Client: The target is a phage-associated protein of the BcepMu gp16 family, from Burkholderiales. Its site spans helices and neighbouring loops.

Target sequence: MVKTRAEVREEFARKGWSISGWAKQNGYSPNMAIAILADNEVNPRLKCLRGDAHNIAVQLGLKEGEISRAVGTRQLAAA

Starting antibody Fv: VH: QVQLVQSGAEVKKPGASVKVSCKASGYTSTEYIIHWVRQAPGQGLEWMGYIFLAGDLEKYNEKFKGKATMTSDTSASTAYMELSSLRSDDTAVYYCARSDETSIGLKYWGQGTTVTVSS VL: DIVMTQSPSTLSASVGDRVTITCKASQSVFDDFAWYQQKPGKAPKLLISDASSLESGVPSRFSGSGSGTEFTLTISSLQPDDFATYFCQQLGDVPYTFGQGTKLEIK

Folding the sequences together gives this model.
Amino acid sequence: MVKTRAEVREEFARKGWSISGWAKQNGYSPNMAIAILADNEVNPRLKCLRGDAHNIAVQLGLKEGEISRAVGTRQLAAA
Amino acid sequence: QVQLVQSGAEVKKPGASVKVSCKASGYTSTEYIIHWVRQAPGQGLEWMGYIFLAGDLEKYNEKFKGKATMTSDTSASTAYMELSSLRSDDTAVYYCARSDETSIGLKYWGQGTTVTVSS
Amino acid sequence: DIVMTQSPSTLSASVGDRVTITCKASQSVFDDFAWYQQKPGKAPKLLISDASSLESGVPSRFSGSGSGTEFTLTISSLQPDDFATYFCQQLGDVPYTFGQGTKLEIK
Repeated sequence: MVKTRAEVREEFARKGWSISGWAKQNGYSPNMAIAILADNEVNPRLKCLRGDAHNIAVQLGLKEGEISRAVGTRQLAAA
Repeated sequence: QVQLVQSGAEVKKPGASVKVSCKASGYTSTEYIIHWVRQAPGQGLEWMGYIFLAGDLEKYNEKFKGKATMTSDTSASTAYMELSSLRSDDTAVYYCARSDETSIGLKYWGQGTTVTVSS
Repeated sequence: DIVMTQSPSTLSASVGDRVTITCKASQSVFDDFAWYQQKPGKAPKLLISDASSLESGVPSRFSGSGSGTEFTLTISSLQPDDFATYFCQQLGDVPYTFGQGTKLEIK
């Protein structure tokens, strides 16, 4: 079942987990994880469609899907 | 190399507003957070808030809600902070800053924009 | 708001001294914590990120330690370039508060 951002934040609080610490432990950008969890629940601005944003969202339980390991996971910079 | 270049110094009268810009250059992602930090004359550093450029997603220190408005122009790699209803105690240097990709410490800082509010 | 209390506020020391600056958080911030150096008229410079990770280009005489609520910045052998003001910052929860600063002065 898909979790809300509020439910994920509450879970982290119960477990004594830092969002940035979780991201670092899993090889993700802390800033990306912070932004994803700070986003609007109903109309999010970060779509989390591919790469690390997708993997973060799936692993946090915000969307259903599978984490990609064999493909590059870093987000590409927009010029 | 990443550089943050801020707009120039401003002298304003009480009641006016000011908009400070912060332009990122170098190899930068639009998927990053710009923080705003102020420093009044002779004082310490005070975190004002941040904006995530790609989503125009902002968080404010409650102290500055209603005073500061953070926006961005992602196509120009530029963050903005507007200060409204200026008072003399808004006189300060205003910095923009960001981390790199792997940590949350603020590695890159703009040169600072001095805003002076005097009657 | 998480209050960051730095001590001492002012520290007088000589070249070659070992100096220690501490920062205490009012609640745990894990290792979401940084140290900065600031010289007059300049933007702050990041020294230590993630409580203990030395930034590239920062001399190895600087070190950071601690986690949770207590953090320490150590300069093992003070150099003339190190006389400045030092700030800690927690990045565990908004607002991302700074300590009040420690001015390191020549004795």

How do they meet?

Consultant: All structures and binding effects here are computed, not measured, and may be mistaken. Numbering runs sequentially along each chain. The heavy chain covers the target helix around N31 and A35 and reaches loop residues R45 and L46. The light chain lies by target S18, S20 and K24. The starting design is our first reference.

Client: What happens with heavy-chain T30M+L57H+D100H?

Consultant: L57 rests against target A35, A38 and D39, D100 grazes target N31, and T30 has no stable contact. Predicted binding is sharply reduced. The candidate cannot be placed reliably, so its contacts are unknown. Polar histidine may suit the alanine patch poorly, but any of the substitutions could be responsible.

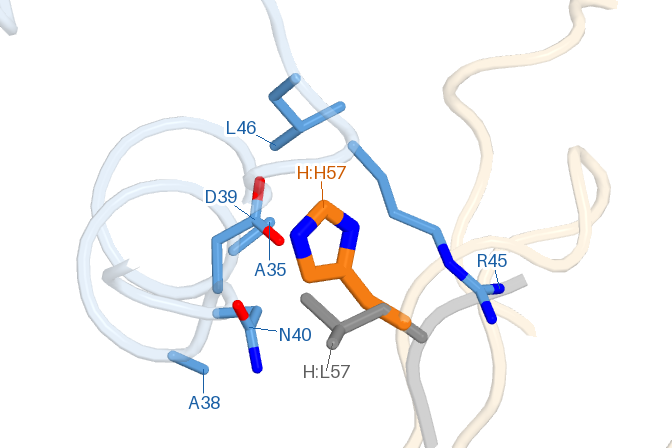
Heavy-chain L57H is overlaid on the reference pose, with the old side chain gray, the new one orange, and target residues including A35, A38 and D39 blue. The close-ups each come from a single predicted structure, whose polar contacts are dashed; some don't hold up in repeat predictions, and the text doesn't count them.

Client: And light-chain G92I?

Consultant: G92 makes no lasting contact. Predicted binding is improved, and this candidate becomes the reference. I92 packs against target S18, probably filling space that glycine leaves empty. Heavy-chain I33 also gains a backbone hydrogen bond to target N31 and packing on target I34, while heavy-chain F52 reaches target M32.

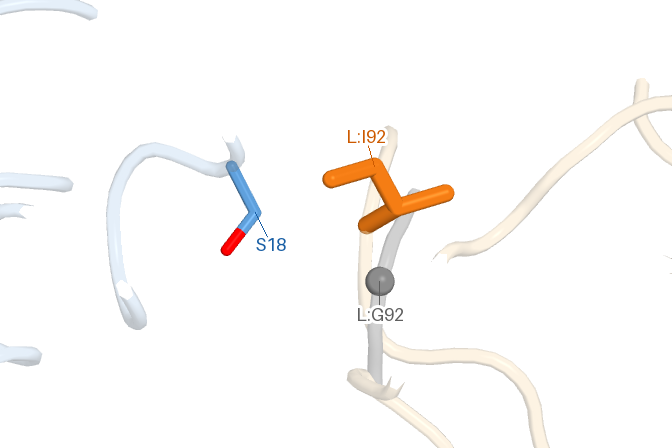
Light-chain G92I is shown with target S18.

Client: What about heavy-chain Y50L+T102D?

Consultant: Y50 brushes target I34 and A38, and T102 brushes target K24 and P30. Predicted binding is greatly reduced. No dependable pose emerges, so contacts cannot tell us whether the lost ring or the added charge is to blame.

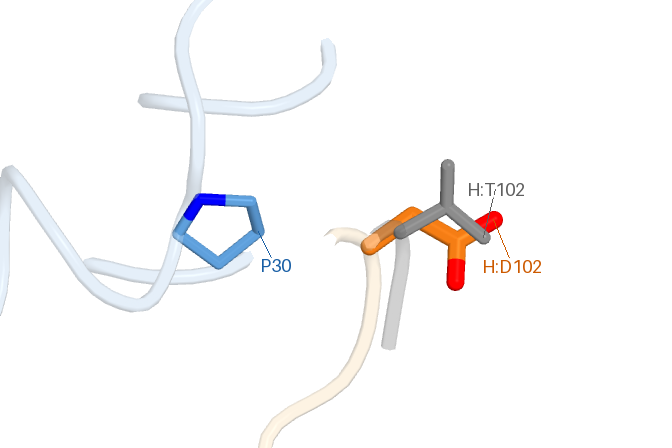
Heavy-chain T102D appears beside target P30.

Client: How does heavy-chain L57I+T102H fare?

Consultant: L57 lies on target A35, A38 and D39, while T102 skims target K24 and P30. The pair improves predicted binding and joins the reference. I57 keeps leucine's contacts and adds target R45 and L46, whereas H102 stays peripheral. Heavy-chain Y50 now packs against target I34, though heavy-chain K59 loses its hydrogen bond to the target A38 backbone. Isoleucine's branching may fit better between helix and loop, but neither substitution is tested alone.

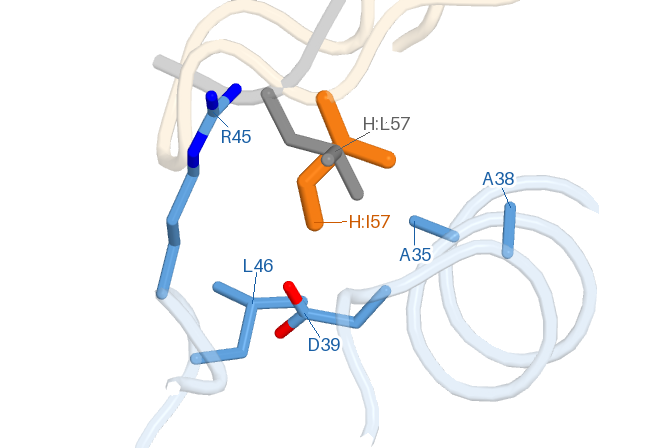
Heavy-chain L57I sits among target A35, A38, D39, R45 and L46.

Client: What does heavy-chain I33F do?

Consultant: I33 packs against target N31 and I34, and its backbone hydrogen-bonds to N31. Predicted binding is essentially unchanged, so the reference stays. The ring adds target A35, and heavy-chain D56 trades its backbone bond to target R45 for a salt bridge. Heavy-chain Y50 and F52 lose packing on target I34 and M32 respectively, perhaps cancelling the gains.

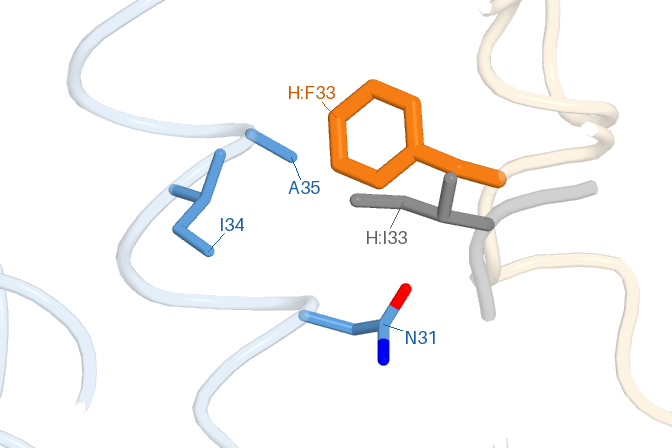
Heavy-chain I33F is shown with target N31, I34 and A35.

Client: And light-chain S53T?

Consultant: S53 has no consistent partner on the target. Predicted binding is about the same. Threonine finds none either, which probably explains the result.

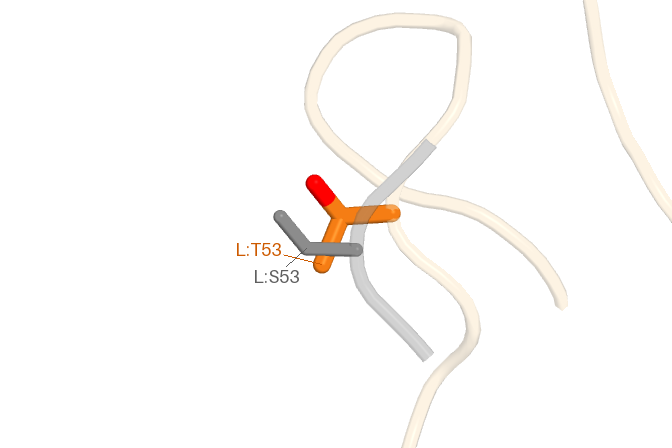
Light-chain S53T has no target residue close enough to draw.

Client: What about heavy-chain S99T?

Consultant: S99 hydrogen-bonds to target N31. Here predicted binding is reduced. Threonine keeps that bond, but the salt bridge between heavy-chain E58 and target R45 disappears. The extra methyl group may shift the fit in this particular reference.

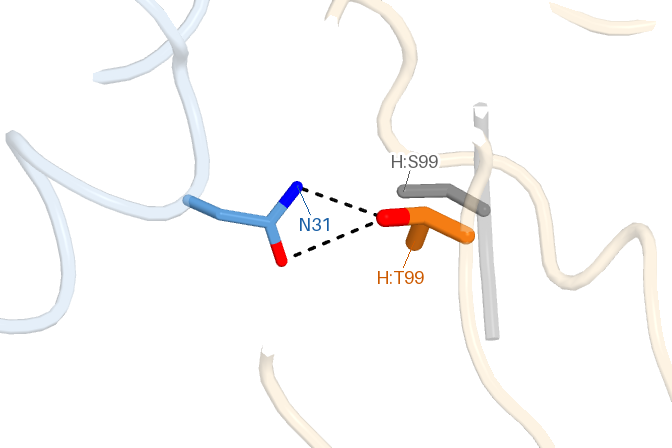
Heavy-chain S99T appears beside target N31.

Client: How does heavy-chain I34M compare?

Consultant: Heavy-chain I34 does not engage the target, and predicted binding is effectively unchanged. Methionine also stays out of contact and is not kept.

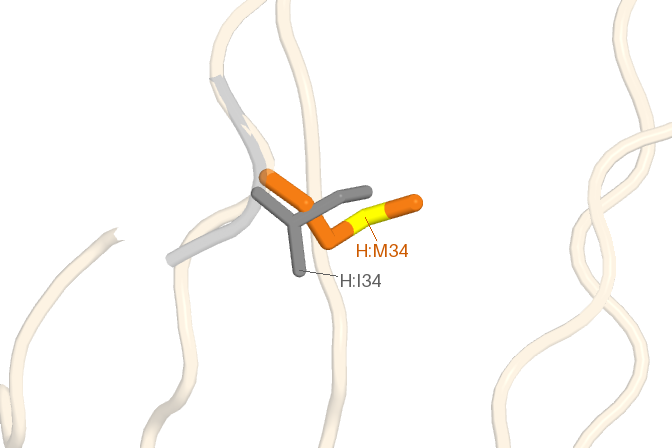
Heavy-chain I34M is shown with no target residue nearby.

Client: What happens with heavy-chain I33F+D56G plus light-chain F30V?

Consultant: I33 contacts target N31 and I34, the D56 backbone bonds to target R45, and F30 leans on target G16. Predicted binding is greatly improved, making this the reference. F33 covers target N31, I34 and A35 without the backbone bond, G56 retains the bond to R45, and V30 meets target S18. Some contacts go: heavy-chain Y50 with target I34, heavy-chain I104 with target P30, and light-chain D32 with target S20.

Since I33F alone makes little difference, the gain appears to need at least one of its companions. Glycine may relax the loop, or compact valine may sit better beside target S18.

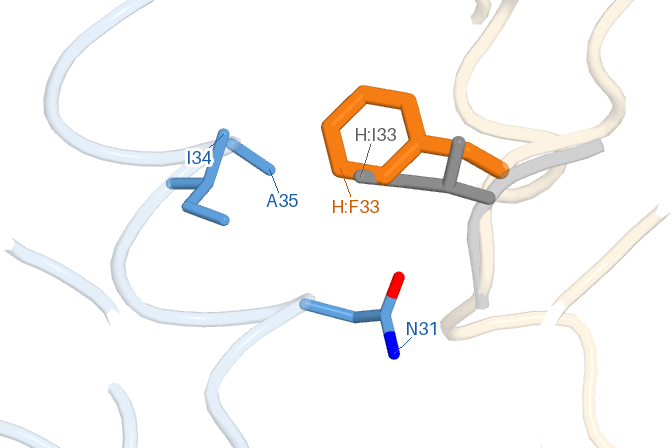
Heavy-chain I33F is drawn with target N31, I34 and A35.

Client: And heavy-chain D100S+K107A?

Consultant: D100 only grazes target N31, and K107 has no regular contact. This leaves predicted binding roughly unchanged. The S100 backbone hydrogen-bonds to N31, with no evident benefit.

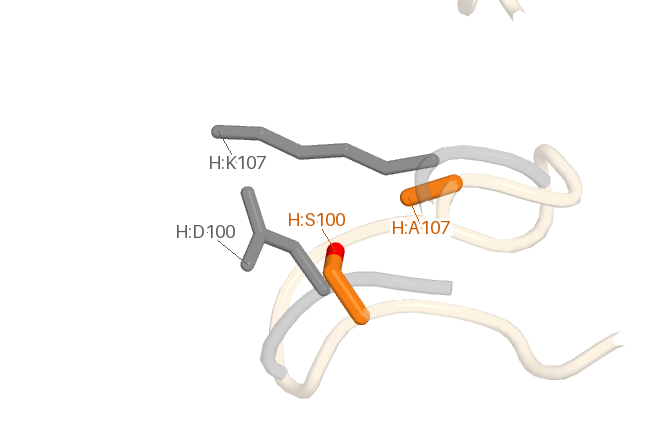
Heavy-chain D100S+K107A appears with no target residue in drawing range.

Client: What about heavy-chain K107A alone?

Consultant: K107 lacks a target partner, and predicted binding holds about level. Alanine lacks one too, suggesting that this charge matters little to the interface.

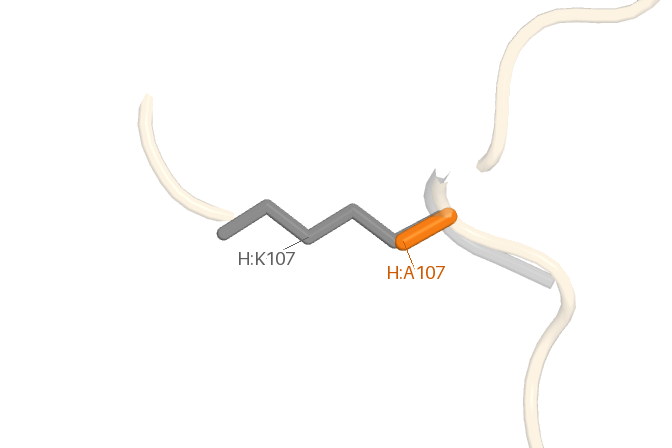
Heavy-chain K107A is shown without nearby target residues.

Client: How does heavy-chain I34M+S99T fare?

Consultant: Heavy-chain I34 is out of contact, while S99 bonds to target N31. Predicted binding is practically unchanged. M34 remains uninvolved and T99 keeps the bond. Backbone bonds appear from heavy-chain E101 to target S29 and N31, and from heavy-chain S103 to N31. Threonine's earlier cost thus seems to depend on its surroundings.

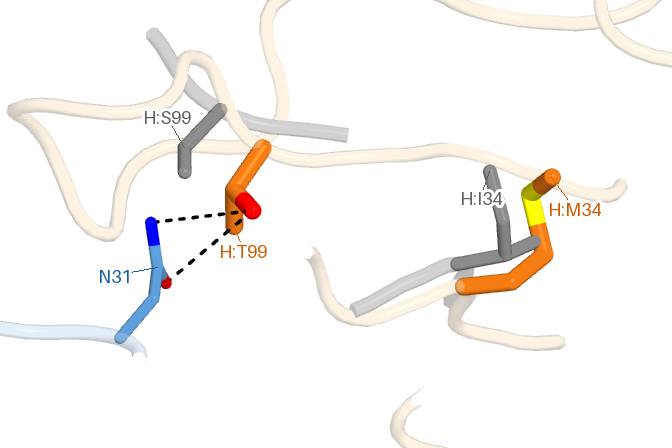
Heavy-chain I34M+S99T is drawn with target N31.

Client: What of heavy-chain G56Y plus light-chain D32E+Y96S?

Consultant: G56 bonds through its backbone to target R45, D32 bonds to target S18, and Y96 brushes target I34. Predicted binding is strongly reduced. Y56 merely grazes R45, and S96 loses contact. E32 packs against and hydrogen-bonds to target S18 and S20, and also bonds to the target G21 backbone. Losing the R45 bond may outweigh those additions, though the substitutions cannot be separated.

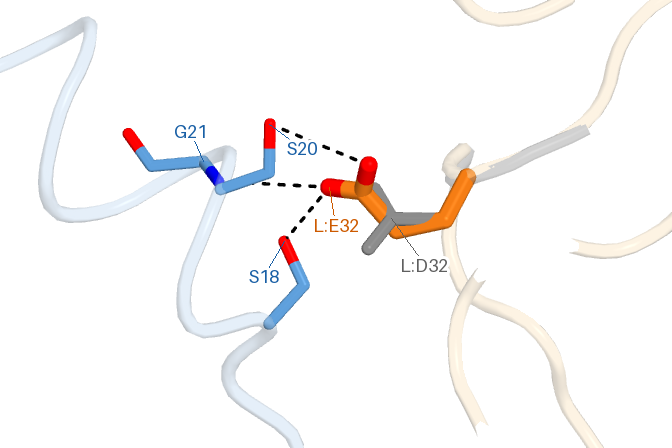
Light-chain D32E appears with target S18, S20 and G21.

Client: And heavy-chain L53M+S99T?

Consultant: L53 has no settled contact, and S99 bonds to target N31. There is no appreciable change in predicted binding. M53 finds no partner, T99 keeps the bond, and the backbones of heavy-chain E101 and S103 also bond to N31. Extra hydrogen bonds here apparently add little.

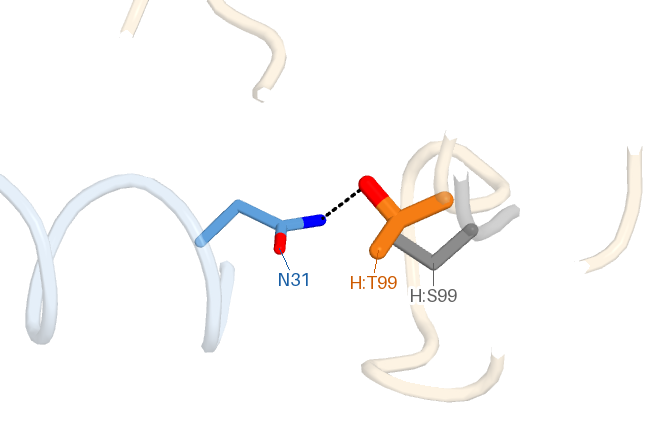
Heavy-chain S99T is shown next to target N31.

Client: What about heavy-chain E31D plus light-chain F33L+E55Q?

Consultant: E31 rests on target M32, and neither light-chain residue engages the target. Predicted binding is nearly unchanged. Heavy-chain D31 still reaches M32, so the shorter acid seems sufficient, and the other two stay uninvolved. Hydrogen bonds form from the heavy-chain F33 backbone to target N31 and from light-chain D32 to target S20.

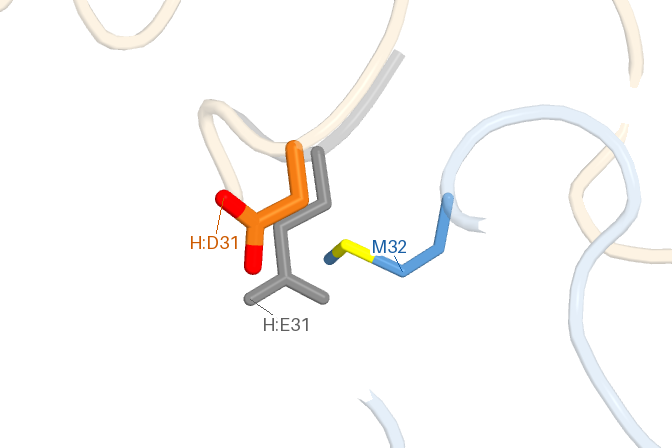
Heavy-chain E31D lies beside target M32.

Client: How does heavy-chain S99E+D100G compare?

Consultant: S99 bonds to target N31, which D100 skims. Predicted binding is reduced. Both new residues only brush N31, although light-chain D32 gains a bond to target S20. Glutamate is plausibly too long to replace serine's bond, and glycine may also loosen the loop.

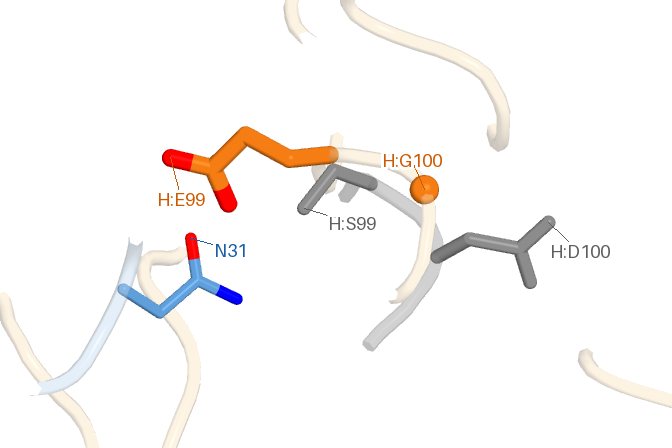
Heavy-chain S99E+D100G is drawn with target N31.

Client: Which design comes out best overall?

Consultant: The one carrying heavy-chain I33F+D56G+L57I+T102H and light-chain F30V+G92I. Its predicted binding is greatly improved over the start, and its interface is modelled with confidence.

Final sequence: VH: QVQLVQSGAEVKKPGASVKVSCKASGYTSTEYFIHWVRQAPGQGLEWMGYIFLAGGIEKYNEKFKGKATMTSDTSASTAYMELSSLRSDDTAVYYCARSDEHSIGLKYWGQGTTVTVSS VL: DIVMTQSPSTLSASVGDRVTITCKASQSVVDDFAWYQQKPGKAPKLLISDASSLESGVPSRFSGSGSGTEFTLTISSLQPDDFATYFCQQLIDVPYTFGQGTKLEIK

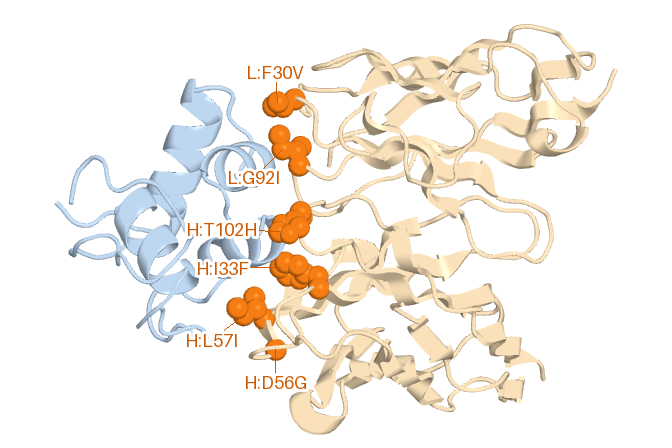
The final complex shows the target in pale blue and the binder in pale orange, with side chains that differ from the start as orange spheres.

Client: So what does this target want from a binder?

Consultant: The predictions favor hydrophobic cover from target N31 to L46, supplied by aromatic heavy-chain F33 and F52 and branched I57, with heavy-chain E31 and K59 resting on target M32 and A38. At target S18 they favor branched nonpolar side chains, light-chain I92 and V30, though only I92 shows its benefit in isolation.

Polar partners complete the modelled interface. Heavy-chain S99 offers target N31 a small hydroxyl side chain, while the heavy-chain G56 backbone and acidic E58 hold target R45. Light-chain D32 bonds to target S18, and light-chain D50 pairs with target K24.

The predictions discourage the combinations containing heavy-chain L57H, Y50L+T102D, G56Y or S99E, although individual blame is uncertain. Substitutions that stay out of contact offer little, and added hydrogen bonds do not guarantee improved predicted binding.